Researcher: The target is a DUF4382 domain-containing protein from Roseivirga, possibly just one domain of it, and the binder is a nanobody.

Target sequence: MKKLILSTFALLLVLSCSDEPAPFEAYPQTHDIRFTIEASDKRGSEIDLDIEGDNLDISWRSSSNDNLPLDISYPNTTVAYLTIATINYRDLSEVQVGVPFEPYTIKMTIRVDDEIVESKEVTISESGQVDFVNYSFQ

Starting nanobody: QVKLEESGGGLVQAGGSLRLSCAASGRWGPLNNYGWFRQTPGKERELVAAIHLILDITHYADSVKGRFTISRDNAKSTVYLQMNSLKPEDTAVYYCAAGRRRRSYDYWGPGTQVTVSS

Predicted complex (target, then binder):
């Protein structure tokens, strides 16, 4: 009786301890991170990409206004707990006096290991409109 | 360029309440980390409260825990500091600060005076 009780109790404790791993202890992790922006029209843009965490500060900034479609990857990237990946978008469509702004759509997507983790489709309805998506590694 | 602007400071009696506001403008992407700092003459600025808008994490100095609450406005680029049960030692210039990273404060407001009379 004493051996059976001790064995059952120890087994239950081990199973309980491994049921839900602590997020912090699962890090660092290595992932492929990919940023894409698709657009319904060819428009000028300003784009910032960031991957930021305790061990990492990757940034990419557009150097011109001709950036669509965008497809940029960061393979084999080691991230810490609570690292954040971000796409920032700003419309730079040409503005002509007396010409109404023609709306268009963009689709911003963040992929981790080929899986979509964030996606946002946005109608750009005015000159200089801004938007963003982000994903946190938790 | 990012501009931070505090409001809501002023004179209040001990035991009273104030709500500070920090409005952000001029940045076309979100700042993720906001902090309220305070400073008295001859001392260094101290962090009072911080919030990370994406991770939804808050932090408070021990001297203000249970009395102060940092929060955000879902509809505006505005962060608040609700200050309850104010004490004379809370008298200081209060600064809003912000950055992209946790514990990173790259942008600062001009500050707002809070004076707590006994």
């Amino acid at each position: 009786m004493k051996k059976l009780i001790l064995s059952t109790f120890a087994l239950l404790l081990v199973l309980s301890c491994s049921d839900e791993p602590a997020p912090f202890e699962a890090y660092p992790q290595t992932h492929d991170i990919r940023f894409t922006i698709e657009a319904s029209d060819k428009r000028g843009s300003e784009i910032d990409l960031d991957i930021e965490g305790d061990n990492l500060d990757i940034s990419w900034r557009s150097s011109s206004n001709d950036n669509l479609p965008l497809d940029i990857s960061y393979p084999n990237t080691t991230v810490a707990y609570l690292t954040i990946a971000t796409i920032n978008y700003r419309d730079l469509s040409e503005v002509q006096v007396g010409v109404p702004f023609e709306p268009y759509t963009i689709k911003m997507t963040i992929r981790v290991d080929d899986e979509i983790v964030e996606s946002k489709e946005v109608t750009i309805s005015e000159s200089g409109q801004v938007d963003f998506v982000n994903y946190s590694f938790q | 360029q990012v501009k931070l602007e505090e409001s809501g400071g002023g004179l209040v009696q001990a035991g009273g309440s104030l709500r500070l506001s920090c409005a952000a403008s001029g940045r076309w992407g979100p700042l993720n980390n906001y902090g309220w700092f305070r400073q008295t003459p001859g001392k260094e600025r101290e962090l009072v409260a911080a919030i990370h808008l994406i991770l939804d994490i808050t932090h408070y100095a021990d001297s203000v825990k249970g009395r102060f609450t940092i929060s955000r406005d879902n509809a505006k680029s505005t962060v608040y500091l609700q200050m309850n049960s104010l004490k004379p030692e809370d008298t200081a210039v209060y600064y809003c600060a912000a950055g992209r990273r946790r514990r990173s404060y790259d942008y600062w407001g001009p500050g707002t005076q809070v004076t707590v009379s006994s």

What is the site like?

Modeller: It is mostly beta strands, with acidic residues such as D48, D50, E52 and D57 alongside hydrophobic L82, I84 and F132. All structures and binding outcomes here are computed, not measured. Numbering is sequential along each chain, without an antibody scheme.

In the starting nanobody, CDR1 rests W28 against the target's E46, D48, N88 and R90, and P30 against F132. CDR2 covers the area around target I84 with I54 and L55, while CDR3 pairs R100 and R101 with acidic residues. Each step is compared with the reference, the best design so far.

Researcher: What happens with P30->G and R102->I in the binder?

Modeller: The pair is predicted to be very damaging. P30 lay against target F132, and R102 grazed target E52 and L82; now the binder cannot be placed reliably. Glycine may loosen CDR1, and isoleucine removes a positive charge near an acidic surface, but their effects cannot be separated.

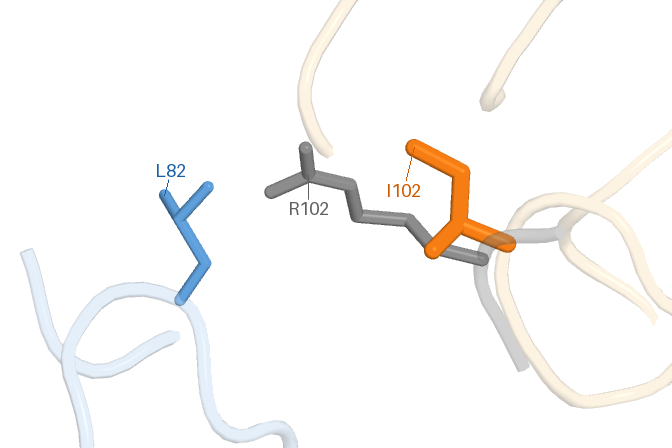
R102->I near target L82, with the old side chain in gray, the new one in orange and target residues in blue. In every panel, a dashed line is a polar contact in that particular model; the text goes by what most predictions agree on, which may be fewer bonds.

Researcher: How about P30->V with Y105->F?

Modeller: These are predicted to be tolerated, with no gain to change the reference. V30 keeps the contact with target F132 and adds a backbone hydrogen bond to N88. Binder position 105 has no lasting contact with either ring, which may be why its hydroxyl seems dispensable.

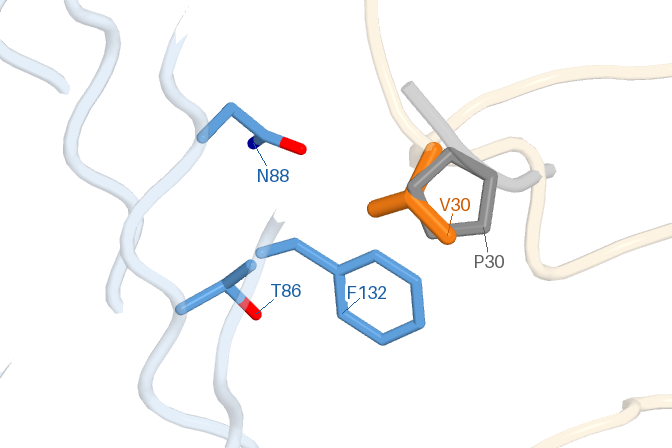
P30->V beside target T86, N88 and F132.

Researcher: And P30->V with L55->F?

Modeller: That ranks far lower. L55 sat against target L82 and I84, and the variant has no dependable pose. Since V30 was tolerated in the previous step, suspicion falls on phenylalanine, whose broad, rigid ring may not fit where leucine did.

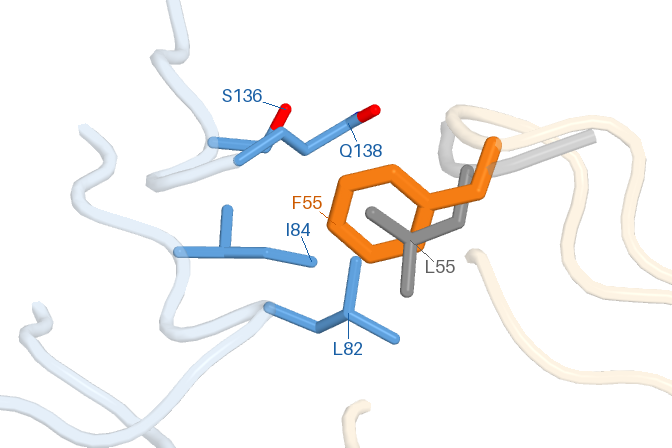
L55->F overlaid on the reference pose, near target L82, I84 and S136.

Researcher: In CDR3, what do R101->K and R102->Y do?

Modeller: They are predicted to weaken binding. R101 formed a salt bridge with target D57 and leaned on E52, which R102 also brushed. Lysine keeps its charge whereas tyrosine is neutral, but the new arrangement is too uncertain to show which mutation matters.

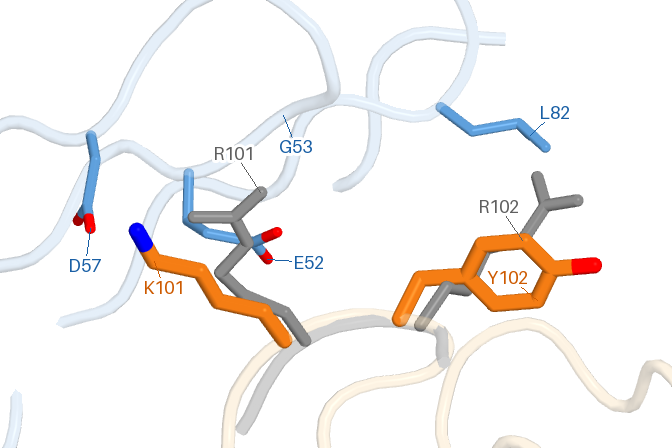
R101->K and R102->Y overlaid on the reference pose, with target E52, G53, D57 and L82.

Researcher: What of N33->S with I54->L?

Modeller: The design ranks about level, so neither mutation is kept. Binder residue 33 makes no steady contact before or after. L54 covers target I84 and N134 as isoleucine did, suggesting that either hydrophobic shape fits. Binder P30 also picks up target T86, without evident benefit.

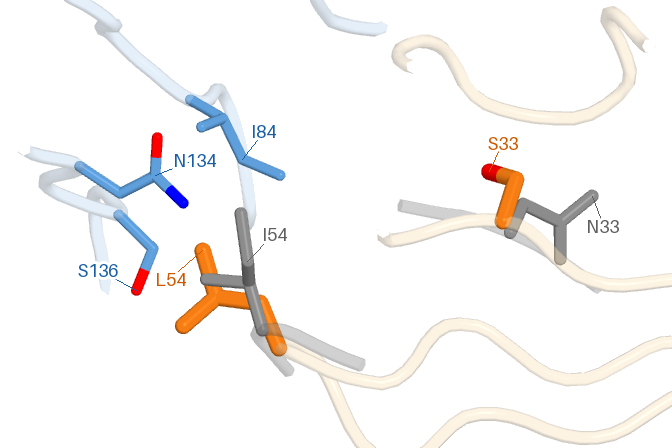
I54->L and N33->S, shown with target I84, N134 and S136.

Researcher: Suppose CDR2 takes H52->Y and L55->I.

Modeller: The result is far inferior by the score. H52 only skimmed target I84, next to L55's contact with L82 and I84, and no trustworthy pose remains. The larger tyrosine might crowd that patch, or isoleucine might sit poorly alongside it; this step cannot tell.

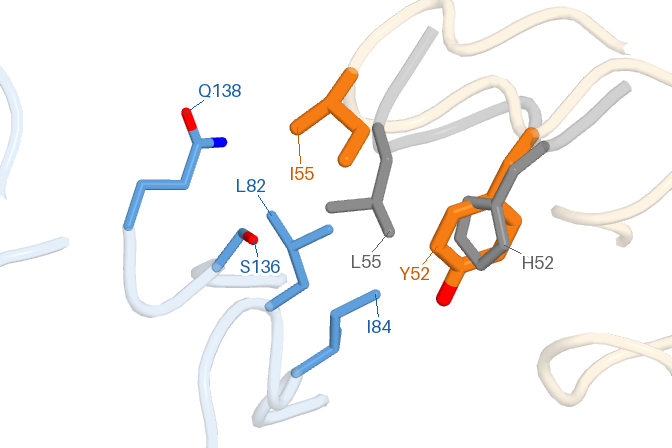
L55->I and H52->Y by target L82, I84 and S136.

Researcher: How do L55->G and R100->Y fare?

Modeller: They are predicted to weaken binding greatly. Glycine removes the side chain that covered target L82 and I84, while tyrosine cannot reproduce R100's salt bridges to target D48 and D50. The variant's placement is unresolved, so blame on either remains an inference.

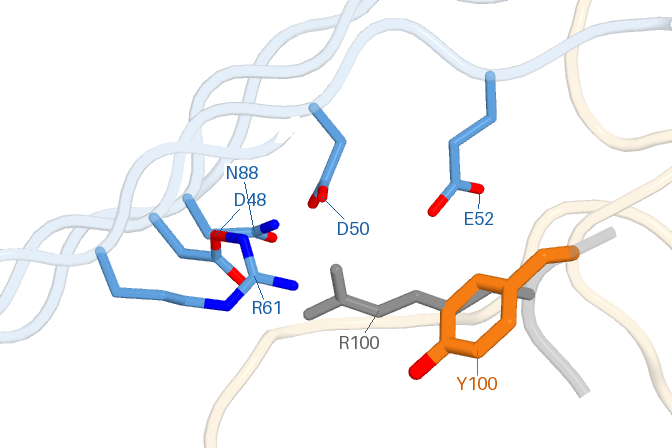
R100->Y among target D48, D50, E52, R61 and N88.

Researcher: What about P30->V together with L53->A?

Modeller: The ranking hardly moves, and the reference stays. V30 again meets target F132 and makes a backbone hydrogen bond to N88. Binder position 53 has no stable contact as leucine or alanine, so trimming it probably costs little. Binder R102 gains packing and a backbone hydrogen bond with target E52, a reminder that added contacts need not raise a design's rank.

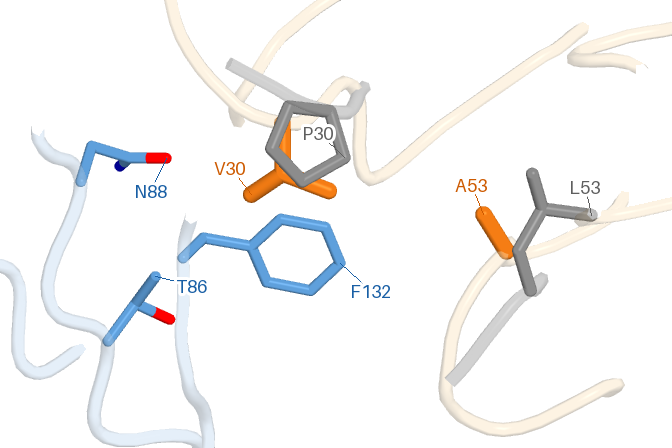
P30->V and L53->A, with target T86, N88 and F132.

Researcher: And L55->N with R100->E?

Modeller: This combination ranks far below the reference, and its new contacts cannot be read reliably. Asparagine is close to leucine in size but polar, a likely mismatch for target L82 and I84. Glutamate reverses the charge that paired with target D48 and D50. Either could contribute.

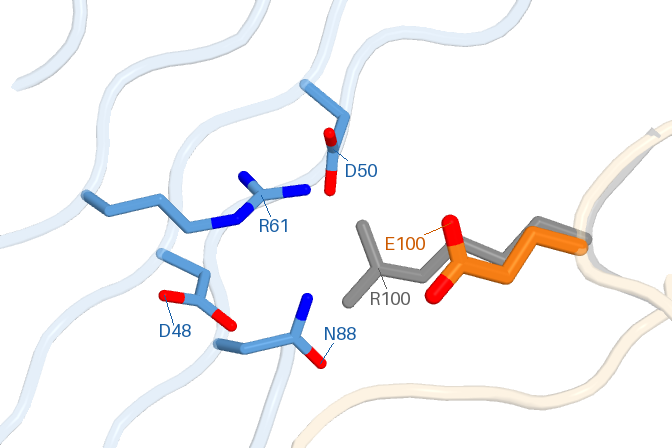
R100->E overlaid on the reference pose, near target D48, D50, R61 and N88.

Researcher: What if R100->E comes with R101->H?

Modeller: That is predicted to be tolerated, though it is not carried forward. E100 has no persistent contact, and H101 still rests on target E52. The salt bridges to D48, D50 and D57 disappear, so they seem inessential, perhaps partly because R100 also sat near the target's like-charged R61. This points toward L55->N as the main problem in the previous step.

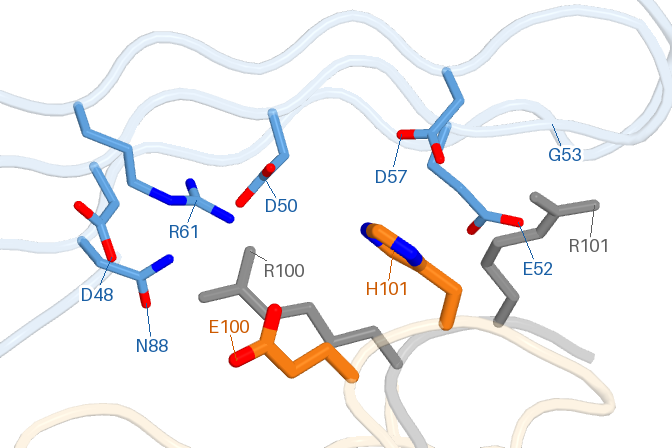
R101->H and R100->E, with target D48, D50, E52, D57 and R61.

Researcher: Back in CDR1, what comes of W28->H and P30->W?

Modeller: They are predicted to be damaging. W28 spread across target E46, D48, N88 and R90, a surface that the smaller histidine would probably cover less well. Tryptophan at 30 adds considerable bulk where proline met target F132. With no settled pose, neither explanation is established.

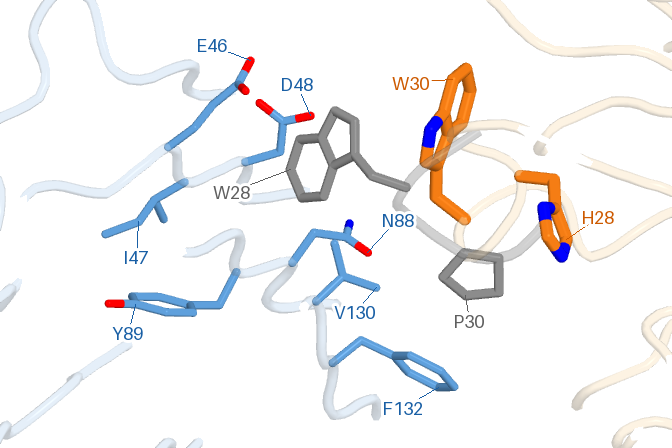
P30->W and W28->H overlaid on the reference pose, near target E46, D48, N88 and F132.

Researcher: How does L55->V with R102->V compare?

Modeller: It ranks much lower, with no convincing placement on the target. Valine is hydrophobic but shorter than leucine, so it may fall short of target L82 and I84. The other mutation removes a positive charge near target E52. Each replacement of R102 has come in a losing design, though never alone.

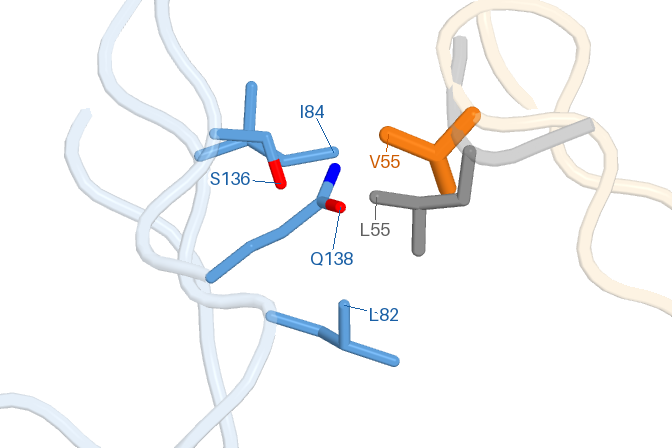
L55->V facing target L82, I84 and S136.

Researcher: And P30->I with L55->I?

Modeller: These are about equal to the reference by the score, and it stays in place. I30 lies against target N88 instead of F132, and I55 preserves the contact with L82 and I84. Binder R101 gains a hydrogen bond to target S59, and R102 gains packing and a backbone hydrogen bond with E52. Isoleucine can therefore serve at 55, making H52->Y the likelier culprit in their earlier pairing.

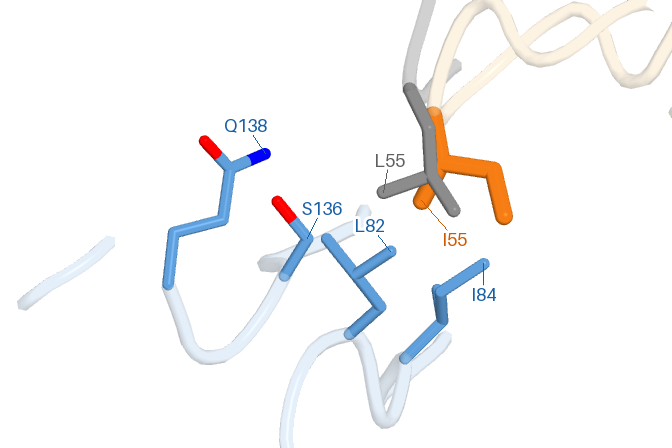
L55->I next to target L82, I84 and S136.

Researcher: What do G29->P and N32->Y give?

Modeller: They are predicted to strengthen binding greatly, and this design becomes the reference. N32 had no steady partner, whereas the longer Y32 hydrogen-bonds to target N88. G29 grazed N88; P29 makes no lasting contact but may stiffen the loop. Nearby, binder W28 gains a hydrogen bond to target E46, and P30 shifts from F132 to N88. CDR1 appears better seated, though neither mutation can take sole credit.

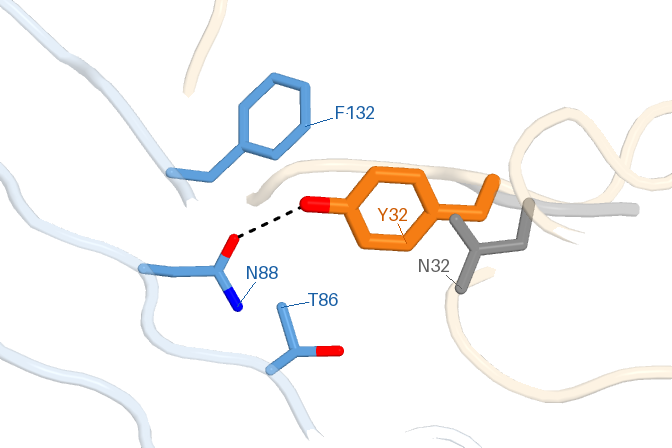
N32->Y with target T86, N88 and F132.

Researcher: On that background, what about I54->L and R101->T?

Modeller: The pair is predicted to be advantageous, and both join the reference. L54 keeps target I84 and N134 and adds F132, which binder P30 had left. R101 bridged to target D50 and D57 and touched E52, but lay near positive R61. The small, neutral T101 rests on E52 and D57, giving up the bridges and perhaps relieving repulsion. Binder N33 and H52 gain hydrogen bonds to E52, and H52 settles against I84. I54->L brought no gain in its earlier pairing, so the benefit may come from threonine, from leucine's new surroundings, or from both.

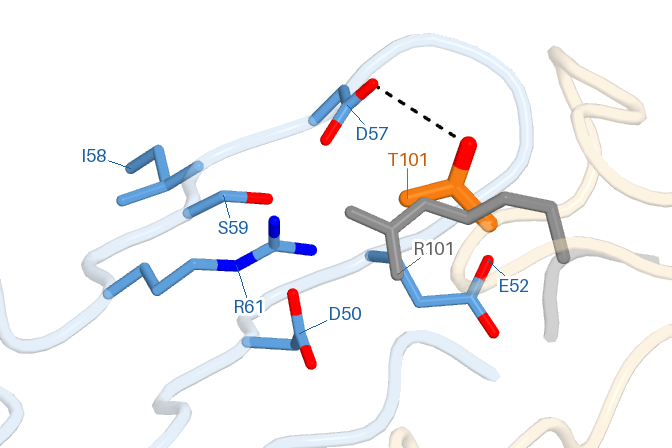
R101->T among target D50, E52, D57, S59 and R61.

Researcher: Which design is best overall?

Modeller: The one carrying G29->P, N32->Y, I54->L and R101->T. It ranks far higher than the start, and its interface is predicted with confidence.

Final nanobody: QVKLEESGGGLVQAGGSLRLSCAASGRWPPLYNYGWFRQTPGKERELVAAIHLLLDITHYADSVKGRFTISRDNAKSTVYLQMNSLKPEDTAVYYCAAGRTRRSYDYWGPGTQVTVSS

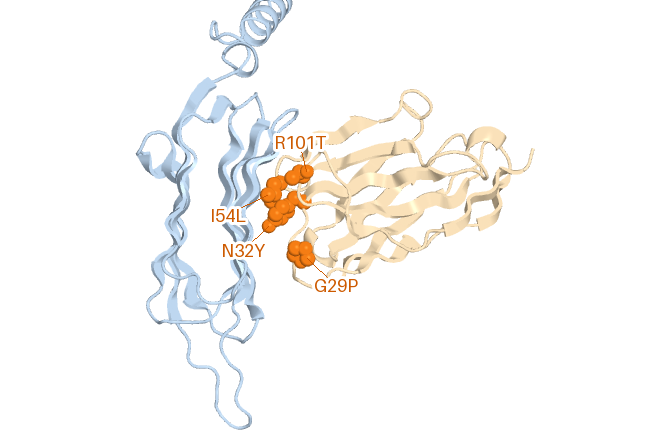
The final complex, with the target in pale blue, the binder in pale orange and the side chains that differ from the start as orange spheres.

Researcher: So what does this target want from a binder?

Modeller: In CDR1, the predictions favor a large aromatic at 28, where tryptophan spans the target's surface from E46 to R90 and hydrogen-bonds to E46. They also favor P29 together with Y32, which reaches target N88. Position 30 accepts proline, valine or isoleucine in the starting background, while designs with glycine or tryptophan there rank lower.

In CDR2, they favor medium-sized aliphatic side chains over target L82, I84 and F132: leucine at 54, and leucine or isoleucine at 55. Smaller, polar or aromatic residues at 55 look best avoided, as does tyrosine at 52, where histidine joins binder N33 in hydrogen-bonding to target E52.

In CDR3, the predicted value of charge depends on position. R102 looks worth keeping, since it ends with salt bridges to target E52 and D54. R100's bridges seem dispensable, and the best design has neutral threonine at 101, where arginine approached target R61. Because the mutations all came in pairs, these preferences are inferences, but they favor close hydrophobic fit and well-placed hydrogen bonds over keeping every salt bridge.